Designing a minibinder against TusC

A phenylalanine at the very end of the chain marks this binding site on TusC, a sulfurtransferase complex subunit from Gammaproteobacteria. It closes a strand that runs beside a helix bearing both acidic and hydrophobic side chains. Every structure and binding outcome here is computed rather than measured.

Target sequence: MPVSEEVNAELTSKSNTQPNDNKTVAIINTQAPFSSAAGKEALDAVLIFGSYEQAISLFFMADGVFQVIGDQNATAIETKDYLKTFSALPFYDIENIYVCQQSLTERNLSANFHLDNIQVLSNDDFSQRLHQHNVIYRF

Starting binder, 91 residues: MLKKLKKKVDKKKFEKLKKELLEQFEKSKKEFFKENPGYKEDDIGSTIILDNPSFNKKNGKFPSVQIKPNESKEDAEIYIELFVIFILLRQ

Folding the sequences together gives this model.
């Protein structure tokens, strides 16, 4: 009984499933809400791509982390009104939201956010997760 | 749905910008594979970056789109078309 033929048959059967058939989109935010409109543009893109049923993950790094920090510090008073529209994300099934740990540490920010379901990732994990996506739109 | 979004933007601007970005992507793709003949589909971290060629001094070259060098022609074109539409809607 050749074991390799049984293994090959099993592998062939399991390959019917293509785990990457669905295309995934990463949208990365790098700019603060108080320094540019890029964060609003990124959120508009999320809503546009979400209406096309694309699988979208949000990434926040560098000054982009200021878009998601909670109201426990003085920088929150400069938050733009568009940040309230983040509450629309569940309607588009946006459940994957990632924040760069190093960006928080460099800015003396705690991992306290005004959004639920944020995962804080190390630099290596952040980069690896980002580049697993089919396309990246950077704002 | 993409056809509906295309109706909201200037057709000449859309086609011109799409052509420019597709040409940039193909040029960068050729250069990438020339420099990286051993590239494998599962290599992580390699992307071709396409910037907004209509620079706004306020925002510099943002937004941008990053596409894997081995992305299919069909999918790369879709990603570029969405990028162009987004650029033109925000002007």
């Amino acid at each position: 009984m050749p074991v390799s033929e049984e293994v090959n048959a099993e592998l062939t059967s399991k390959s019917n499933t293509q785990p990457n058939d669905n295309k995934t989109v990463a949208i990365i935010n790098t700019q603060a809400p108080f320094s540019s409109a890029a964060g609003k543009e990124a959120l508009d893109a999320v809503l546009i791509f979400g209406s096309y049923e694309q699988a979208i993950s949000l990434f926040f790094m560098a000054d982009g982390v200021f878009q998601v920090i909670g109201d426990q510090n003085a920088t929150a008073i400069e938050t733009k009104d568009y940040l309230k529209t983040f509450s629309a994300l569940p309607f588009y099934d946006i459940e994957n939201i990632y924040v760069c740990q190093q960006s928080l540490t460099e800015r003396n920010l705690s991992a306290n956010f005004h959004l639920d379901n944020i995962q804080v990732l190390s630099n290596d994990d952040f980069s690896q997760r980002l580049h697993q996506h089919n396309v990246i739109y950077r704002f | 749905m993409l056809k509906k979004l295309k109706k909201k933007v200037d057709k000449k601007k859309f086609e011109k910008l799409k052509k420019e970005l597709l040409e940039q992507f193909e040029k960068s793709k050729k250069e990438f594979f020339k420099e990286n003949p051993g590239y494998k589909e599962d290599d992580i971290g390699s992307t071709i970056i396409l910037d907004n060629p209509s620079f706004n001094k306020k925002n510099g070259k943002f937004p941008s789109v990053q596409i894997k060098p081995n992305e299919s022609k069909e999918d790369a074109e879709i990603y570029i078309e969405l990028f162009v539409i987004f650029i033109l809607l925000r002007q």

At the start, binder S64 and Q66 pair with the backbone of target R138 and I136, while the binder's last helix lies across the target's strand and helix. Substitutions are always in the binder, and each mutant is compared with the incumbent, the best design so far.

1. What does S64→T do in the pairing strand? Prediction: binding is unchanged, and the incumbent stays. Although the pose shifts, threonine keeps the hydrogen bond to target R138. That bond joins backbone to backbone, which may be why an extra methyl group matters little.

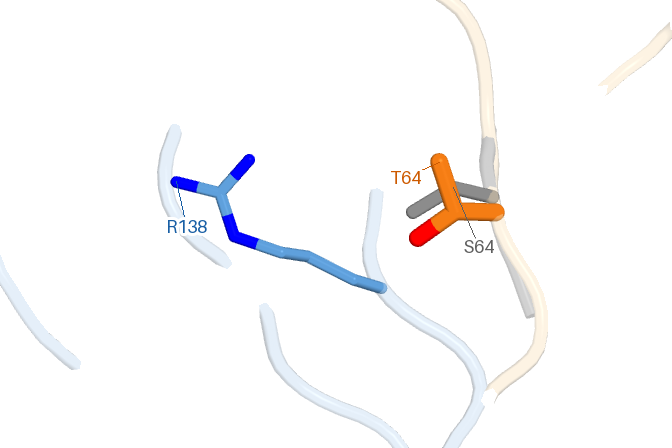
S64→T beside target R138, with the old side chain gray, the new one orange and target residues blue. Each close-up shows one of several predicted models, with close polar atoms joined by dashes; some don't hold up in repeat predictions, and the text doesn't count them.

2. How does L2→I fare in the first helix? Prediction: the modelled interface is about as good as before, and leucine is retained. The pose moves and the backbone hydrogen bond to target Y52 disappears, suggesting that this bond is dispensable.

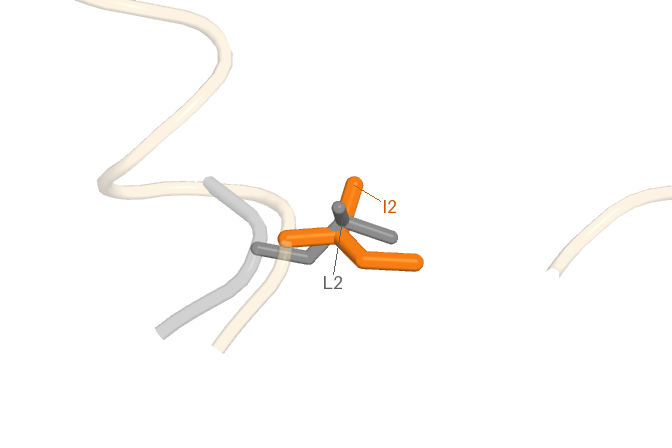
L2→I, with the old binder overlaid on the new pose.

3. What follows from S64→T, I67→V, F83→D and F86→Y together? Prediction: binding is greatly reduced, and the mutant cannot be placed reliably. F86 previously rests against target A45 and F139, while F83 grazes target Y137. Adding a hydroxyl and a charge to this hydrophobic region may be costly, though neither is tested alone.

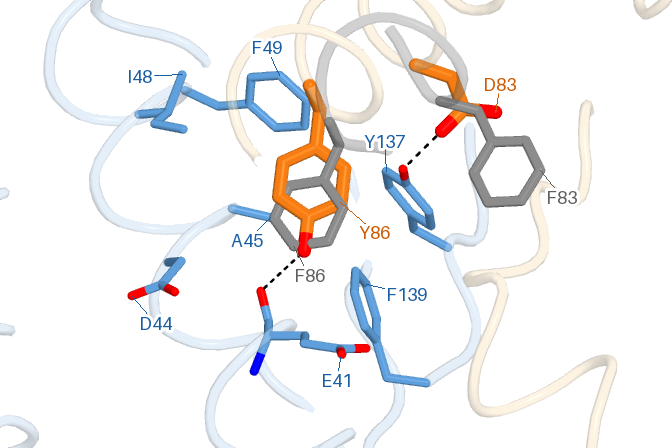
F86→Y and F83→D near target A45, F49, Y137 and F139.

4. What is the effect of L2→F, F62→Y, E71→N and Y79→M? Prediction: the modelled interface deteriorates. In a shifted pose, F2 leans on target Y52, Y62 meets target R138 and F139, and M79 preserves the tyrosine's contacts. N71 trades a salt bridge with target K23 for a hydrogen bond to the backbone of target N134, one possible cost among several changes.

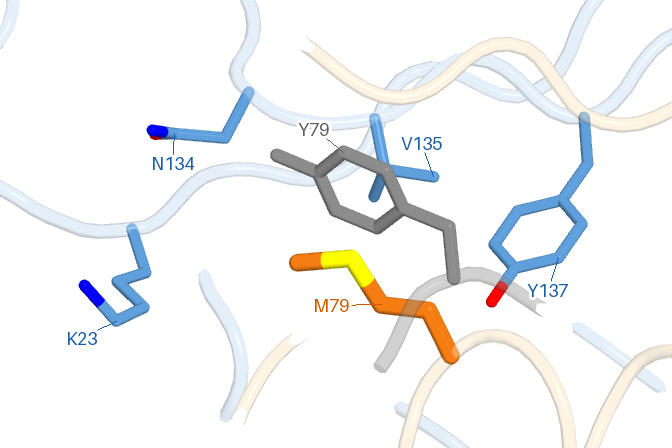
Y79→M among target K23, N134, V135 and Y137.

5. How does the binder respond to G45→S, T47→V, F62→M and S64→T? Prediction: binding is reduced. The binder adopts another pose, with V47 against target I136 and position 64 no longer bonded to target R138. Disturbed strand pairing plausibly contributes, but no single substitution can be blamed.

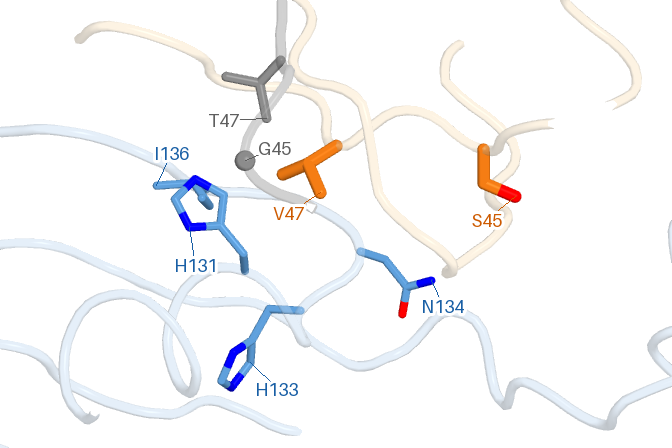
T47→V and G45→S near target H131 and I136, with the old binder overlaid on the new pose.

6. What happens with K58→R and K61→H? Prediction: the modelled interface improves, and this mutant becomes the incumbent. Neither position touches the target consistently before or after, so the contacts do not explain the gain.

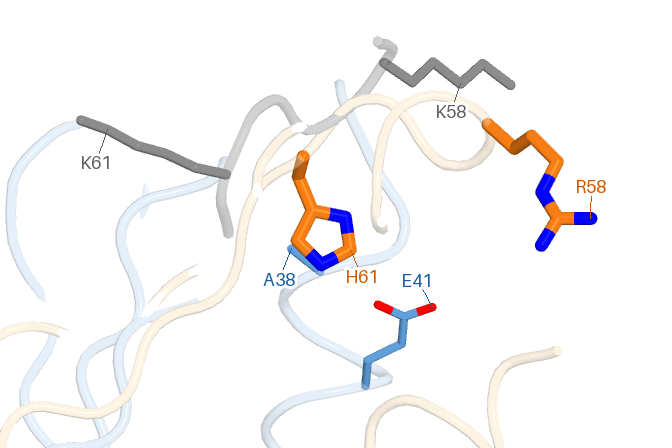
K61→H and K58→R with target A38 and E41, the old binder overlaid on the new pose.

7. What does P63→I do just before the pairing strand? Prediction: binding is improved, and I63 is carried forward. Both residues lie against target F139, but isoleucine may fit the ring better or free the backbone from proline's constraint. Elsewhere, binder R90 gains a salt bridge to target D44 while approaching the like charge of target K40.

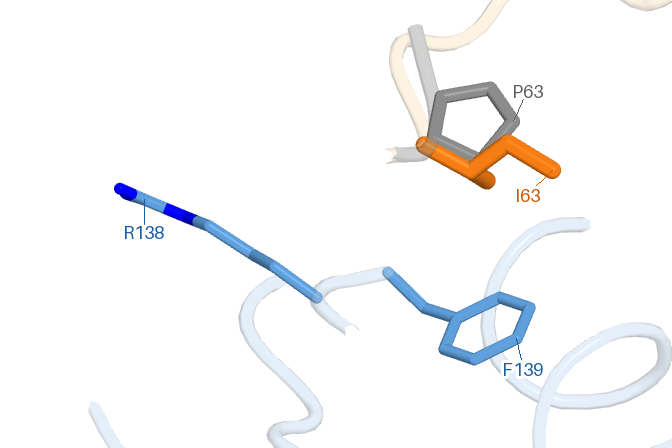
P63→I beside target R138 and F139.

8. How do I67→L, Y79→F, F83→M and F86→W fare together? Prediction: the modelled interface deteriorates sharply. W86 hydrogen-bonds to the backbone of target E41 but gives up packing with target D44 and F49. M83 only skims target Y137, and binder R90 loses its salt bridge, while L67 and F79 both contact target V135. Tryptophan may be too bulky here, though its effect is not isolated.

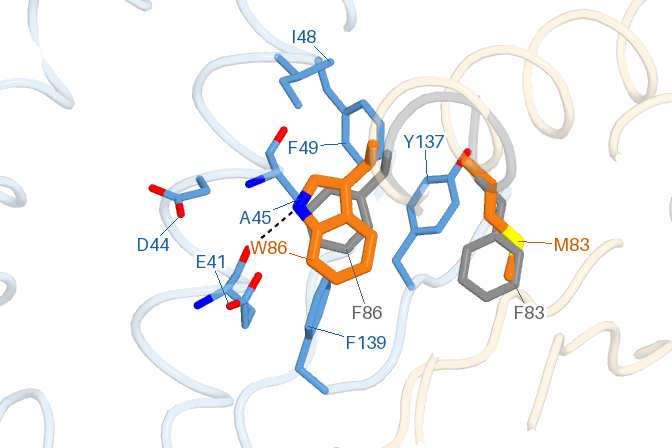
F86→W and F83→M among target E41, D44, F49, Y137 and F139.

9. What comes of G45→V with Q66→W? Prediction: binding is much reduced, with no dependable pose. In the incumbent, G45 brushes target H131, and Q66 both pairs with and rests against target I136. Either larger side chain could crowd this edge of the site.

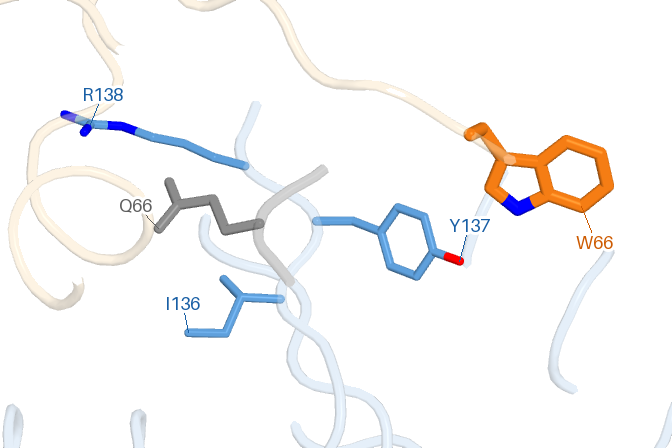
Q66→W overlaid on the earlier pose, beside target I136, Y137 and R138.

10. What is the result of M1→G, G45→S, F62→M and S64→T? Prediction: the modelled interface improves, and all four enter the incumbent. S45 settles against target H131, G1 retains only faint contact with target Y52, and positions 62 and 64 keep their partners. The firmer contact at 45 may help, but the credit belongs to the group. Three of these substitutions also appear in mutant 5, so their value seems to depend on context.

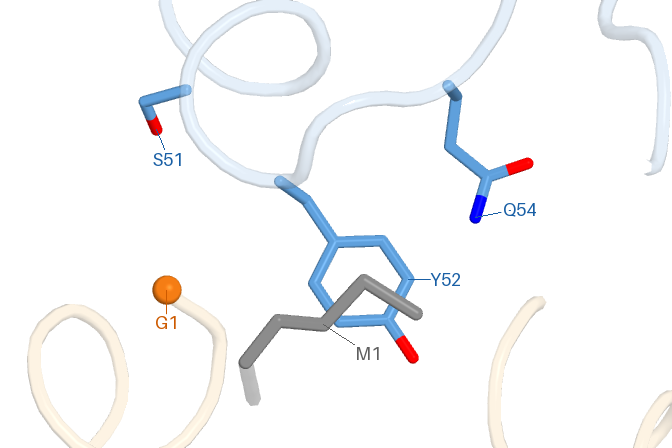
M1→G near target S51, Y52 and Q54.

11. How does I44→E affect the design? Prediction: binding is essentially unchanged, so isoleucine stays. Packing against target H131 gives way to a light touch on target H131 and Q132. This loop position apparently does not require a hydrophobic side chain.

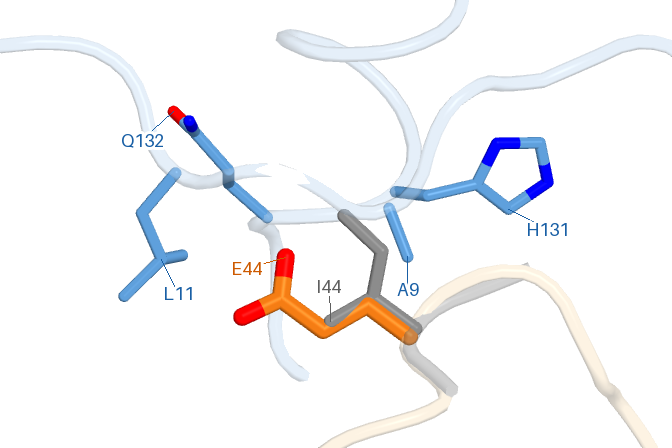
I44→E near target H131 and Q132, with the old binder overlaid on the new pose.

12. What happens when T47→I accompanies I63→P? Prediction: binding is reduced. Proline still meets target F139, but the pose shifts, position 47 leaves target H131, and binder K68 loses its hydrogen bond to that residue's backbone. The result agrees with the preference for isoleucine in mutant 7, although T47→I may contribute.

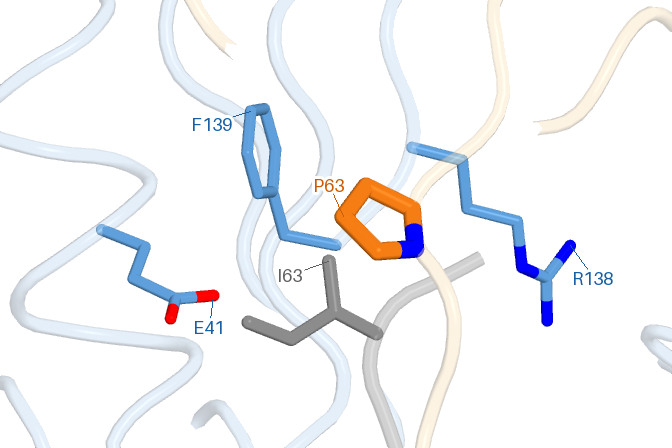
I63→P with target E41, R138 and F139.

13. What do T64→I, Y79→Q, L89→K and R90→H do together? Prediction: the modelled interface deteriorates severely, leaving no trustworthy placement. In the incumbent, Y79 covers target V135, L89 meets target I48, and R90 forms a salt bridge with target D44. Making the first two more polar while removing the arginine plausibly undermines the helix's binding face.

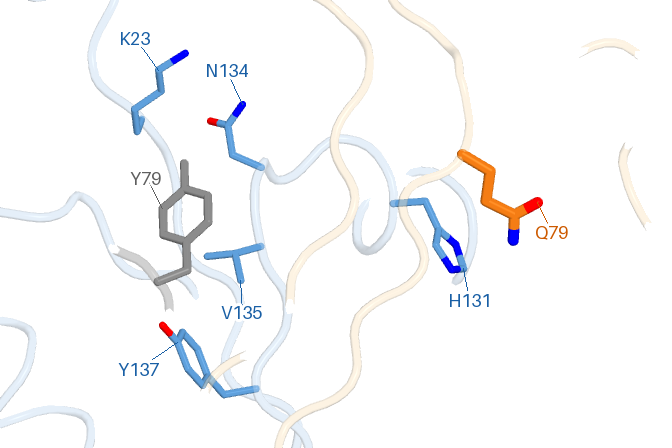
Y79→Q overlaid on the earlier pose, near target N134, V135 and Y137.

14. How does the pair I67→F and K68→Q fare? Prediction: binding is reduced. The binder sits differently, losing both the light contact of position 67 with target V135 and the bond from K68 to the backbone of target H131. Either the added bulk or the missing lysine could be responsible.

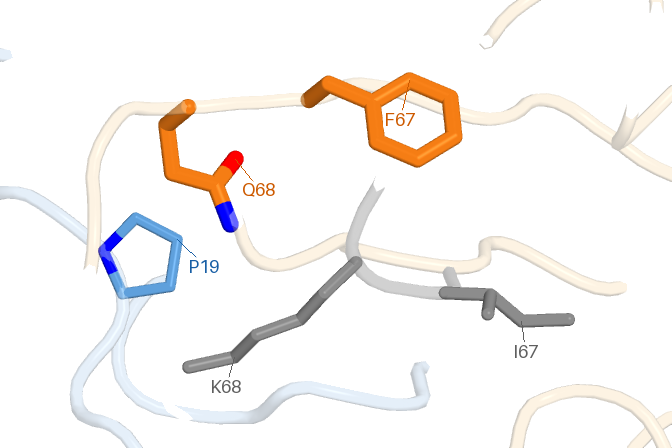
K68→Q and I67→F with target P19, the old binder overlaid on the new pose.

15. What follows from K12→E and I44→S? Prediction: the modelled interface holds level, and the incumbent stands. Position 12 has no lasting target contact either way, and serine only grazes target H131. As in mutant 11, close packing by I44 seems optional.

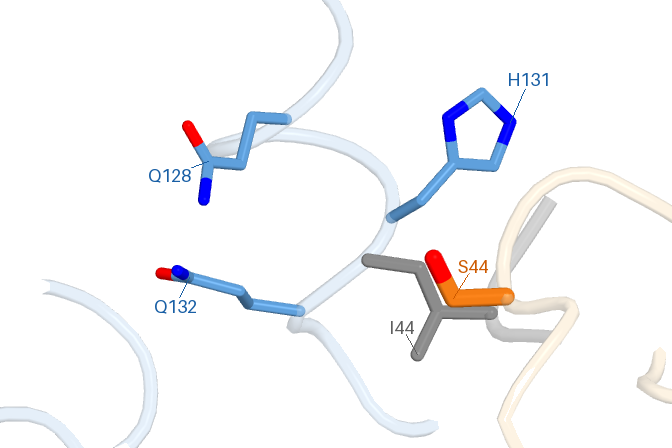
I44→S near target Q128, H131 and Q132.

16. What is the effect of I44→L with V65→Y? Prediction: binding is strongly reduced. Y65 reaches target V135 as well as Y137, and new contacts appear elsewhere, but binder positions 44 and 45 loosen from target H131. Since position 44 tolerates glutamate and serine, the likelier cause is the large ring at 65, which may alter how the strand seats.

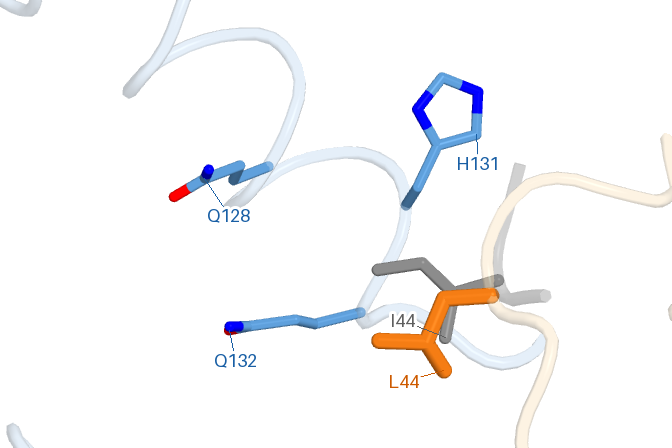
I44→L near target Q128, H131 and Q132.

17. How does the binder respond to L5→V and K68→R? Prediction: the modelled interface deteriorates markedly, and no reliable pose emerges. Valine may fall short of target I48, which L5 contacts, and arginine may not reproduce lysine's bond to the backbone of target H131. The two effects cannot be separated.

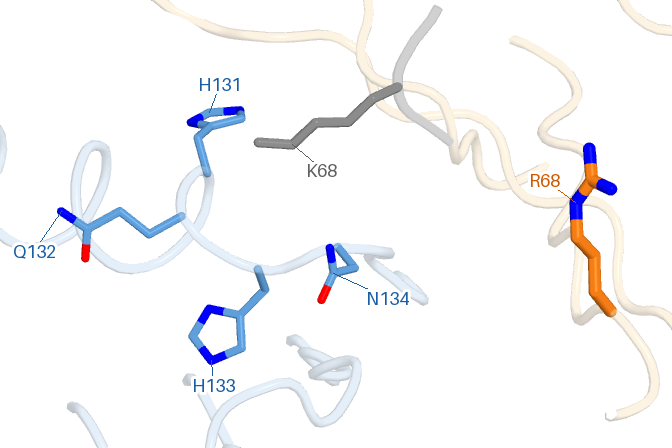
K68→R overlaid on the earlier pose, beside target H131, Q132, H133 and N134.

18. What comes of K68→R with E71→D? Prediction: binding is greatly reduced, and the binder's placement is uncertain. Beforehand, K68 bonds to target H131, while E71 only brushes target K23 and N134. Both charges are conserved, so geometry may matter. K68→R is shared with mutant 17, which makes it a suspect without isolating it.

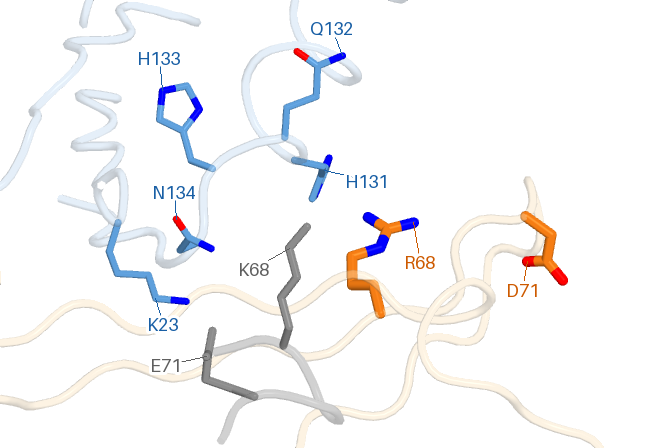
K68→R and E71→D overlaid on the earlier pose, near target K23, H131 and N134.

The best design overall is mutant 10, carrying M1→G, G45→S, K58→R, K61→H, F62→M, P63→I and S64→T. Its predicted binding is far better than that of the starting binder, and its interface is modelled with confidence.

Final sequence: GLKKLKKKVDKKKFEKLKKELLEQFEKSKKEFFKENPGYKEDDISSTIILDNPSFNKRNGHMITVQIKPNESKEDAEIYIELFVIFILLRQ

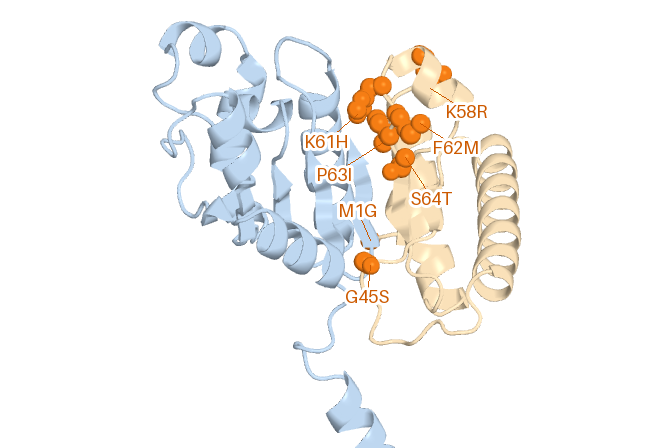
The final complex, with the target pale blue, the binder pale orange and side chains that differ from the start as orange spheres.

The predictions favor a binder that pairs with the target's last strand, here through the backbones of T64 and Q66 opposite target R138 and I136. Serine or threonine serves at 64. Modest branched side chains suit the neighboring positions, with V65 on target Y137 and I63 on target F139. Isoleucine at 63 is the only gain traced to a single substitution.

Along the binder's last helix, the favored face is aromatic and aliphatic: Y79 on target V135, L82 on target F49 and Y52, F83 on target Y137, F86 among target E41, A45, F49 and F139, and L89 joining binder L5 on target I48. Polar residues border it, with D75 and R90 forming salt bridges to target K23 and D44, K68 and a small S45 at target H131, and H61 against target A38.

Binder positions 2 and 44 appear tolerant. The predictions disfavor proline at 63 and, on the weaker evidence of combined substitutions, large rings at 65 to 67, bigger aromatics at 86, charges at 83 or 89, hydrophobic replacements for T47, and arginine or glutamine in place of K68.